Mutating an antibody Fv against the dioxygenase AlkB

The starting design is an antibody Fv that sits across helices and strands of its target, the alpha-ketoglutarate-dependent dioxygenase AlkB from Gammaproteobacteria. All structures and outcomes here are computed predictions about the interface, not measurements.

Target: MSNFFSCVNRYSQRDPVTNEPWQPIPISFVQLATSAASTAGFDHFIPDACLINRYAVGAAMALHQDKDETDFTQPIVSFSLGLPTTFDFGGVTRDAPKVAIYIEHGDVLVWGGQSRLNYHGVRRVKSGVHPLLGPYRYNLTFRHSQP

Starting design: VH: QVQLVQSGAEVKKPGSSVKVSCKASGGIYSNLVISWVRQAPGQGLEWMGWIRLGNGAANYAQKFQGRVIITADESSNTAYMELNSLKSEDTAVYYCAKNLRYYSPGGISKPLFVLDIWGQGTMVTVSS VL: DIVLTQTPLSLPVSLGDQASISCRSSQSQDNLLFKIYIHWYLQKPGQSPKLLIYKVSNRASGVPDRFSGSGSGTDFTLKISRVEAEDLGVYFCSQSDNIISVTFGAGTKLELK

Predicted starting complex, target first:
Amino acid sequence: MSNFFSCVNRYSQRDPVTNEPWQPIPISFVQLATSAASTAGFDHFIPDACLINRYAVGAAMALHQDKDETDFTQPIVSFSLGLPTTFDFGGVTRDAPKVAIYIEHGDVLVWGGQSRLNYHGVRRVKSGVHPLLGPYRYNLTFRHSQP
Amino acid sequence: QVQLVQSGAEVKKPGSSVKVSCKASGGIYSNLVISWVRQAPGQGLEWMGWIRLGNGAANYAQKFQGRVIITADESSNTAYMELNSLKSEDTAVYYCAKNLRYYSPGGISKPLFVLDIWGQGTMVTVSS
Amino acid sequence: DIVLTQTPLSLPVSLGDQASISCRSSQSQDNLLFKIYIHWYLQKPGQSPKLLIYKVSNRASGVPDRFSGSGSGTDFTLKISRVEAEDLGVYFCSQSDNIISVTFGAGTKLELK
């Protein structure tokens, strides 16, 4: 997995690589993420960060926690685009039982509350070509990073 | 198994309001999402909006904005749809329907808006 | 606004026939950020609609395997391999954007000749 691009990063005022201001999150993306969060029980979620990751065929992401934020009452909203894969969702410890969730283009995952700090990962993207996005998976992860 | 039971048929005059109830029973109700859909006689289906029973968050189809109010009473697991300023073209059967719940153990949601369980329908007739 | 066009509007059949119902979306299913899913409902005479097929091709619980859905892009099809009396009624296709809204087609009435 490679970190392809961030739309907006509220962890710093500027992209630490380019020293340019972050791009703002498009209004349509904010609306989609807010609606997804509300459907899942998280009202008033307004994302201020969007991380875009690109997975080539064979790329994966090991189990980890999303804990760089300061307000863990805010959910995570994850959009999947392109090639499918399996998402592992565990618990607050690395050894907790995991569930496997098949995710494909257009799928959305939302977690928060007691599960906000659960370990999760992305299994290896298998060979294929998506008609719109080619031999890649993209993930858009929306967060609220500021108090 | 979740069941949805709606209030009885109503006859209304133009300009008045109607409030239809939809009670969920027979299942686990946290985070149920209830949609309202109407069907005029001999016509197709028209989605009006949805509500989440657990917290009362509601969304409306644009054409019904300002005329419909969808509410919930979590203590009784009941959703309500109120339609104001009734006209003869509002004569229809009004259905409530549950969004298909897909469950991911471990506290993660994968939203999908499809209506798997429907109430019996409530006929609302608007005539002078 | 999304428009779902169903054809035919009326489909006369004999019991045991194959049946095929088409649904065409005014918007492509495959947009950049969001996949729009087609679902199918059956409304038998005097009854509420019932979910038949979701996400193009997945049968709802209790739906016989004589029902199948297929399609991509703007064109979707529901097929019944052998029509039974209990299959008569009005079939609606439906489109959702996963999160926000639901649109229905005008319906196809499956009826005896």
């Amino acid at each position: 997995m490679s970190n392809f691009f961030s739309c907006v990063n509220r962890y710093s005022q500027r992209d630490p690589v380019t020293n340019e201001p972050w791009q703002p999150i498009p209004i349509s993306f904010v609306q989609l993420a807010t609606s997804a969060a509300s459907t899942a029980g998280f009202d008033h979620f307004i994302p201020d960060a969007c991380l875009i990751n690109r997975y080539a065929v064979g790329a994966a992401m090991a189990l980890h926690q999303d804990k760089d934020e300061t307000d863990f009452t805010q959910p995570i909203v994850s959009f999947s685009l392109g090639l499918p894969t399996t998402f592992d969702f565990g618990g607050v410890t690395r050894d907790a039982p995991k569930v496997a969730i098949y995710i494909e283009h257009g799928d959305v995952l939302v977690w928060g509350g007691q599960s906000r700090l659960n370990y999760h990962g992305v299994r290896r993207v298998k060979s294929g070509v998506h008609p719109l996005l080619g031999p890649y998976r993209y993930n858009l992860t929306f967060r609220h990073s500021q108090p | 198994q979740v069941q949805l039971v709606q209030s009885g048929a109503e006859v209304k005059k133009p300009g008045s309001s109607v409030k239809v109830s939809c009670k969920a029973s027979g299942g686990i109700y946290s985070n149920l999402v209830i949609s309202w859909v109407r069907q005029a006689p001999g016509q197709g289906l028209e989605w009006m909006g949805w509500i989440r029973l657990g917290n009362g968050a509601a969304n409306y189809a644009q054409k019904f904005q300002g005329r419909v109010i969808i509410t919930a009473d979590e203590s009784s697991n009941t959703a309500y749809m109120e339609l104001n300023s009734l006209k003869s073209e509002d004569t229809a059967v009004y259905y409530c329907a549950k969004n298909l719940r897909y469950y991911s153990p471990g506290g993660i949601s994968k939203p999908l808006f499809v209506l798997d369980i429907w109430g019996q329908g409530t006929m609302v007739t608007v005539s002078s | 606004d999304i428009v779902l066009t169903q054809t035919p509007l009326s489909l006369p059949v004999s019991l045991g026939d194959q049946a095929s119902i088409s649904c065409r979306s005014s918007q492509s299913q495959d947009n950049l950020l969001f996949k729009i899913y087609i679902h199918w409902y059956l409304q038998k005479p005097g009854q509420s609609p019932k979910l038949l097929i979701y996400k193009v091709s997945n049968r709802a619980s209790g739906v016989p395997d004589r029902f199948s859905g297929s399609g991509s892009g703007t064109d979707f099809t529901l097929k019944i391999s052998r029509v039974e009396a209990e299959d008569l009624g009005v079939y609606f296709c439906s489109q959702s954007d996963n999160i926000i809204s639901v649109t229905f087609g005008a319906g196809t009435k499956l009826e005896l000749k």

Numbering is sequential along each chain. Binder residues carry VH or VL, and all others belong to the target.

CDR-H3 lies along a target strand, with VH Ser109 pairing backbone to backbone with Val110 and VH Ile108 nestled among Phe87, Phe89, Ile101, Leu109 and Trp111. CDR-H2 meets Asp43. The light chain sets VL Leu33 against Phe29, Leu32 and Leu81, and VL Lys55 against the acidic Glu104 and Asp107. Each trial mutates the incumbent, the best design so far.

Trial 1 combines VH Arg52 to Glu, VL Asp30 to Ile and VL Ile99 to Phe. Predicted effect on affinity: strongly detrimental. VH Arg52 forms a salt bridge with Asp43, while VL Asp30 touches Leu132 and VL Ile99 touches Ala36. The variant cannot be placed reliably, so its contacts are unknown. Repulsion between the new glutamate and Asp43 is plausible, but no mutation is isolated.

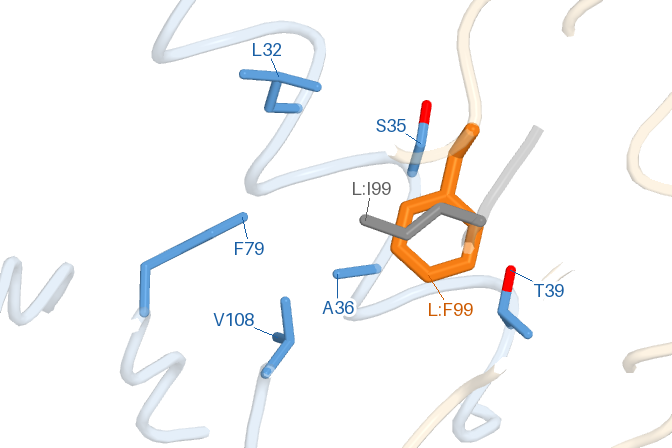
VL Ile99 to Phe near target Leu32, Ala36 and Phe79, with the old side chain gray, the new one orange and target residues blue. In every panel, a dashed line is a polar contact in that particular model; a bond that most other predictions lack is treated as absent in the text.

Trial 2 pairs VH Gly107 to Ala with VL Tyr37 to Gly. This sequence is predicted to bind about as tightly as the incumbent, which stays. The alanine keeps the backbone hydrogen bond to Ser115. Removing the tyrosine forfeits a hydrogen bond to Asp107, apparently at little net cost.

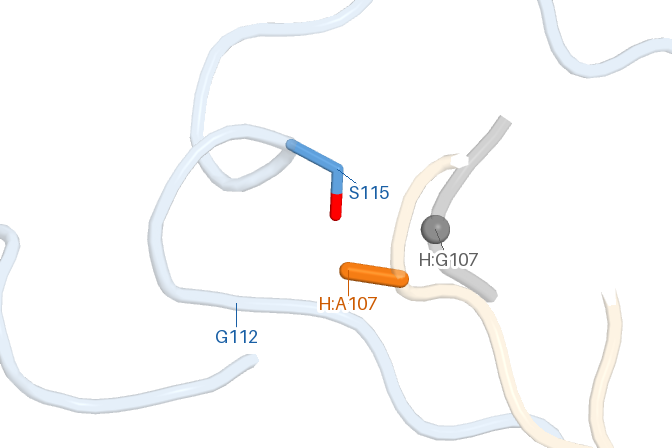
VH Gly107 to Ala beside target Gly112 and Ser115.

Trial 3 is VH Arg101 to Asn. In this variant, the modelled binding is stronger, and it becomes the incumbent. Neither side chain makes a lasting target contact from this CDR-H3 position, so the contacts do not explain the gain.

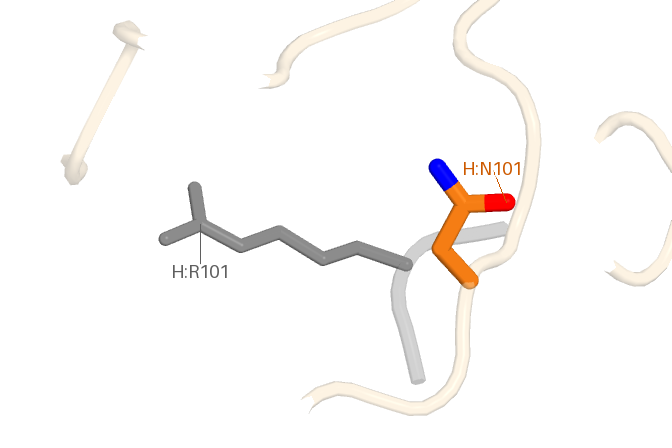
VH Arg101 to Asn, with no target residue near enough to draw.

Trial 4 sets VH Arg52 to Lys, VH Gly107 to Gln and VL Asn31 to Gln. Prediction versus the incumbent: weaker. Lysine keeps the Asp43 salt bridge but loses arginine's hydrogen bond to the Ser38 backbone and its packing on Gly41. VH Gln107 still bonds to Ser115, though neighbouring VH Gly106 loses Asn118, and VL Gln31 only grazes Leu132. Charge alone may not replace arginine, but the blame could be shared.

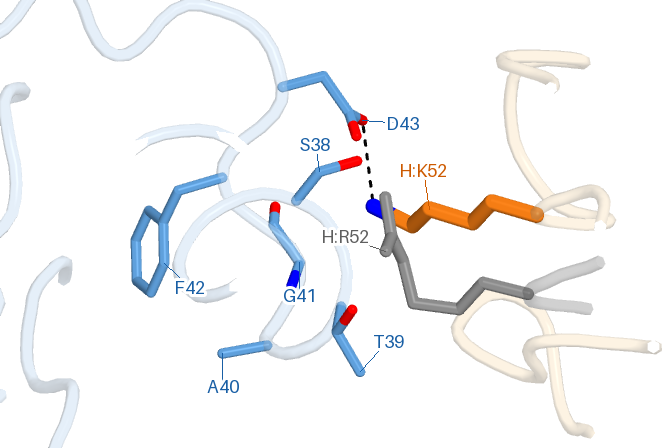
VH Arg52 to Lys near target Ser38, Gly41 and Asp43.

Trial 5 is VL Phe34 to Ile. Computed engagement of the target persists essentially unchanged, and the mutation is not kept. In CDR-L1, phenylalanine rests on Leu32, while isoleucine reaches both Leu32 and Phe79. Either hydrophobic shape seems acceptable.

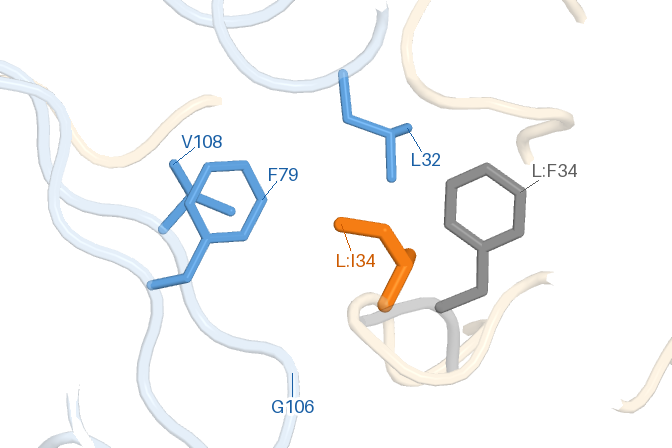
VL Phe34 to Ile near target Leu32 and Phe79.

Trial 6 pairs VH Ala57 to Thr with VL Lys35 to Arg. Per the model, the pair probably boosts affinity, and both are carried forward. Alanine hardly reaches Asp43, whereas threonine packs against it and adds a hydrogen bond. Arginine lies against His105 as lysine does. The new hydroxyl is an appealing explanation, though the pair is not separated.

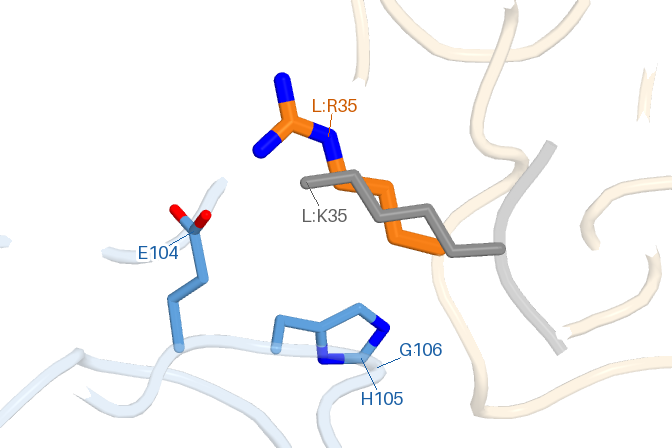
VL Lys35 to Arg beside target Glu104, His105 and Gly106.

Trial 7 is VH Ser109 to Pro. Expected effect on affinity: severely detrimental. Serine pairs its backbone with Val110, and the variant yields no trustworthy bound structure. Proline lacks an amide hydrogen and restricts the backbone, so it likely breaks this strand pairing.

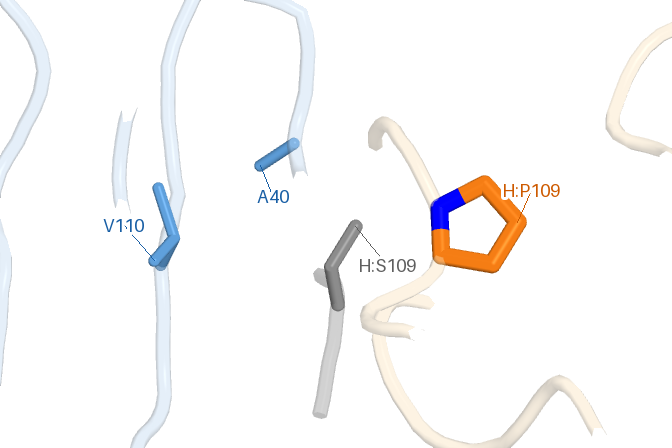
VH Ser109 to Pro near target Ala40 and Val110.

Trial 8 changes CDR-H3 with VH Pro105 to Gly, VH Lys110 to Met and VH Pro111 to Val. The resulting sequence is predicted to bind more tightly and becomes the incumbent. VH position 105 has no stable contact before or after. Methionine gives up lysine's Asp107 salt bridge and its hydrogen bond to the Tyr102 backbone, but still lies against Asp107 and Leu109. Where VH Pro111 touches Thr39 and Val110, valine touches Ala36, Thr39 and Val108, and pairs its backbone with Val108. Restoring an amide hydrogen plausibly extends the strand pairing, but the gain belongs to the set.

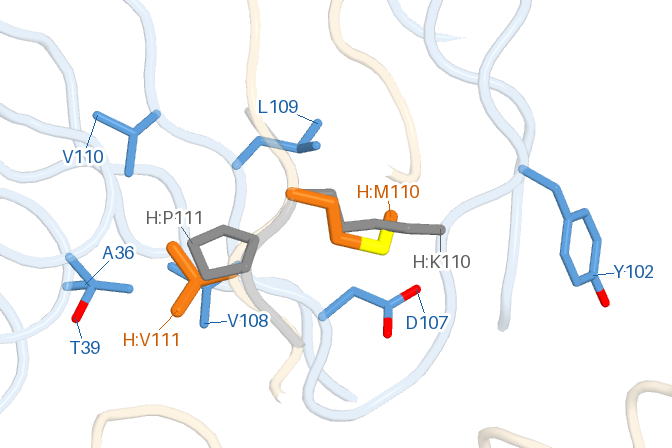
VH Lys110 to Met and VH Pro111 to Val near target Thr39, Asp107, Val108 and Leu109.

Trial 9 is VH Ser109 to Tyr. In this variant, predicted binding is about as strong as in the incumbent, so serine stays. Tyrosine preserves the Val110 backbone bond and adds packing on Thr39 and Ala40, while VH Val111 loses Thr39. Together with the proline result, this suggests that the backbone matters more here than the side chain.

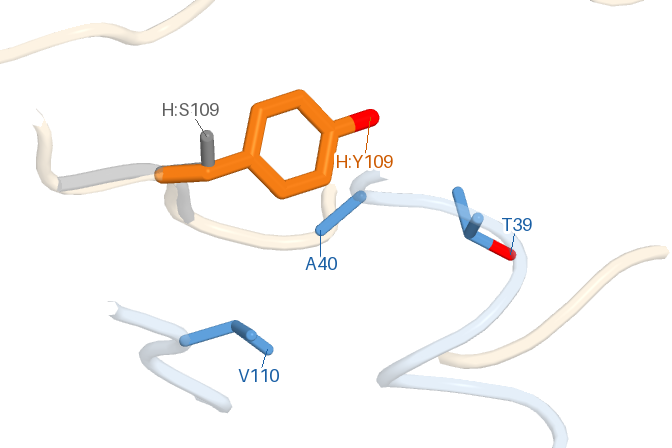
VH Ser109 to Tyr near target Thr39, Ala40 and Val110.

Trial 10 combines VH Thr57 to Asn, VL Tyr37 to His and VL Lys55 to Tyr. Prediction versus the incumbent: far weaker. Asparagine keeps a hydrogen bond to Asp43 and adds one to Ser38. Histidine bonds to the His105 backbone in place of Gly106 and Asp107. VL Tyr55 offers only a hydrogen bond to Asp107 where lysine forms salt bridges with Glu104 and Asp107. Losing that charge against an acidic patch is a likely contributor, though it is not tested alone.

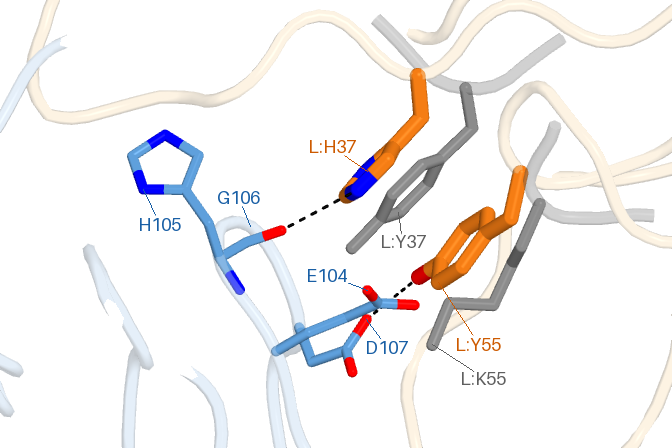
VL Tyr37 to His and VL Lys55 to Tyr near target Glu104, His105 and Asp107.

Trial 11 pairs VH Gly106 to Leu with VL Leu33 to Trp. Modelled engagement stays about level, and neither is kept. Glycine skims Phe89, Ser115 and Asn118, whereas leucine settles on Val99. Tryptophan covers much the same hydrophobic patch as VL Leu33, including Phe29, Leu32 and Phe79, but misses Leu81. The added bulk seems tolerated without net benefit.

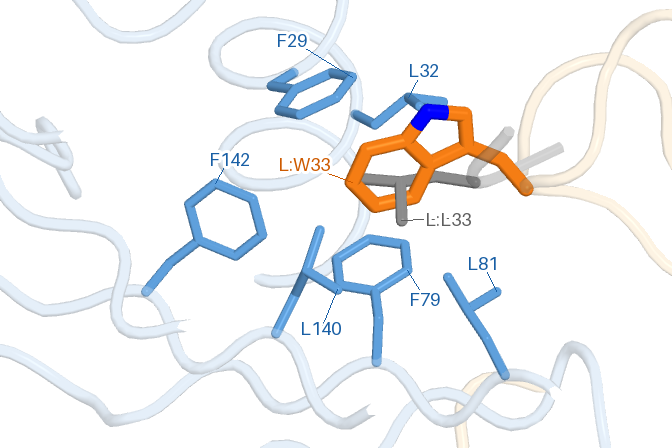
VL Leu33 to Trp among target Phe29, Leu32, Phe79 and Leu81.

Trial 12 is VL Tyr37 to Asn. Per the model, it probably leaves affinity much as it is, and the incumbent stands. The shorter side chain loses tyrosine's hydrogen bonds to Gly106 and Asp107 and finds no steady replacement. As in trial 2, the tyrosine looks dispensable despite its contacts.

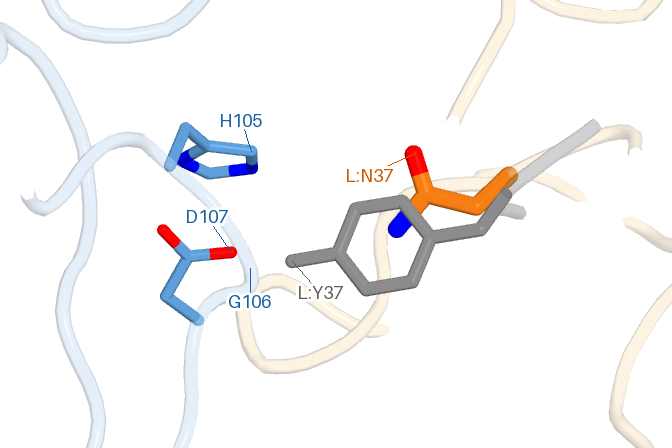
VL Tyr37 to Asn near target His105, Gly106 and Asp107.

Trial 13 is VH Val33 to Leu. Predicted effect on affinity: beneficial, giving a new incumbent. Both side chains merely brush Thr39 from CDR-H1. However, nearby VH Asn31 now bonds to the Thr39 backbone and packs against Ala40, and VL Arg35 gains a salt bridge with Glu104. Some packing is lost elsewhere, including VH Phe113 on Thr39. The benefit appears indirect, perhaps through a shift in how the loops sit.

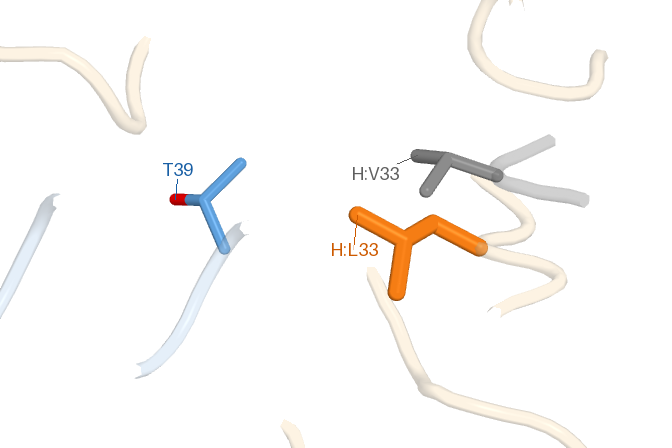
VH Val33 to Leu near target Thr39.

Trial 14 is VH Thr57 to Arg. The sequence containing it is expected to bind more loosely. Arginine still touches Asp43 but loses threonine's hydrogen bond and forms no salt bridge. The VH Asn31 contacts and the VL Arg35 salt bridge also disappear. A short hydrogen-bond donor seems to fit here better than a long cation.

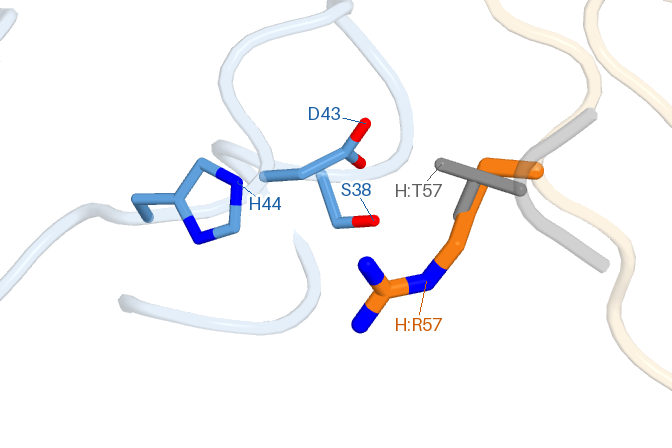
VH Thr57 to Arg near target Ser38, Asp43 and His44.

Trial 15 is VH Asn55 to Phe. In this variant, computed binding is weaker than in the incumbent. Asparagine hydrogen-bonds to Asp43, while the ring makes only glancing contact with Gly41 and Asp43, and VH Asn31 loses its hold. A nonpolar ring is probably a poor partner for this carboxylate.

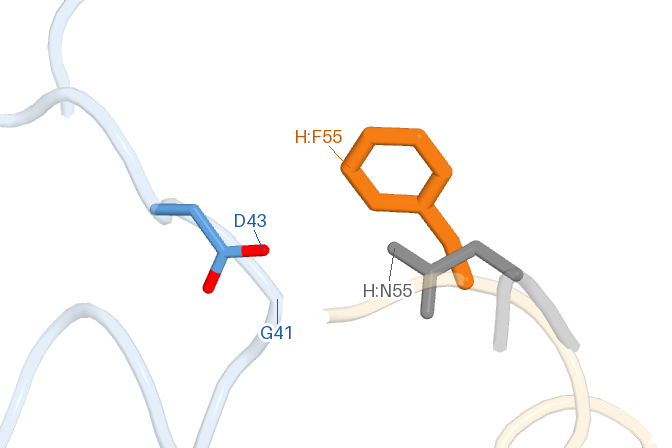
VH Asn55 to Phe near target Gly41 and Asp43, with the old binder laid onto the new pose.

Trial 16 is VH Met110 to Leu. Prediction versus the incumbent: roughly equivalent, so methionine stays. Both pack against Asp107 and Leu109, suggesting that either medium-sized hydrophobic side chain serves.

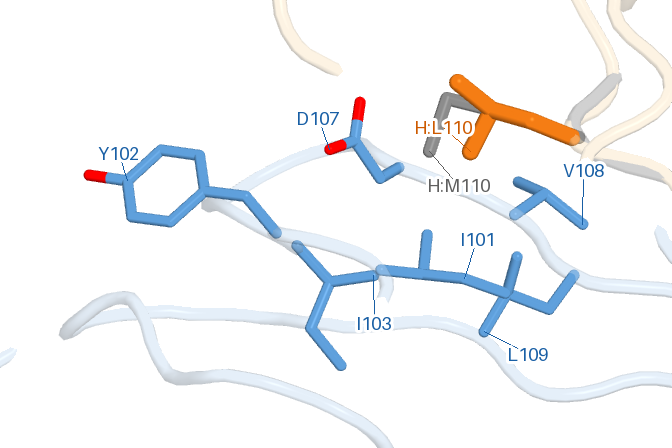
VH Met110 to Leu near target Asp107 and Leu109.

The best design overall comes from trial 13 and is predicted to bind far better than the start, with a confidently modelled interface. It carries VH Val33 to Leu, VH Ala57 to Thr, VH Arg101 to Asn, VH Pro105 to Gly, VH Lys110 to Met, VH Pro111 to Val and VL Lys35 to Arg.

Final design: VH: QVQLVQSGAEVKKPGSSVKVSCKASGGIYSNLLISWVRQAPGQGLEWMGWIRLGNGTANYAQKFQGRVIITADESSNTAYMELNSLKSEDTAVYYCAKNLNYYSGGGISMVLFVLDIWGQGTMVTVSS VL: DIVLTQTPLSLPVSLGDQASISCRSSQSQDNLLFRIYIHWYLQKPGQSPKLLIYKVSNRASGVPDRFSGSGSGTDFTLKISRVEAEDLGVYFCSQSDNIISVTFGAGTKLELK

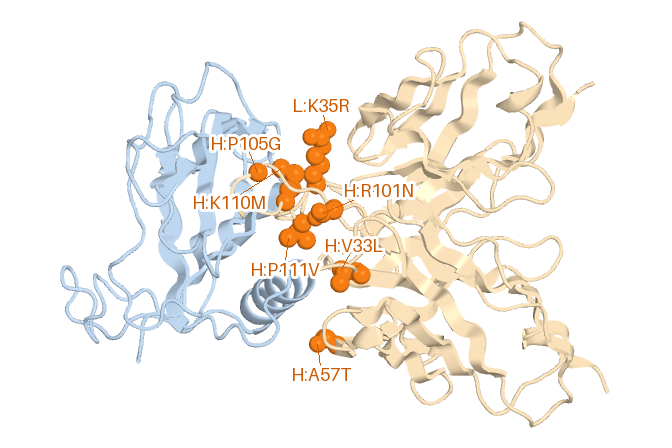
The final complex, with the target pale blue, the binder pale orange and side chains that differ from the start as orange spheres.

Against this target, the predictions favor a CDR-H3 that pairs its backbone with Val108 and Val110 through VH positions 111 and 109, with hydrophobic side chains at VH 108, 110 and 111. Around Asp43 they favor VH Arg52 and short hydrogen-bond donors at VH 55 and 57. On the light chain, they favor hydrophobic residues at VL 33 and 34, and positive charge at VL 35 and 55 facing Glu104 and Asp107. VH Leu33 and VH Asn101 help, apparently indirectly, while VL 37 can do without tyrosine.

The predictions argue against proline at VH 109, phenylalanine at VH 55 and arginine at VH 57. Replacing VH Arg52 or VL Lys55 also looks risky, though that evidence comes only from combined mutations.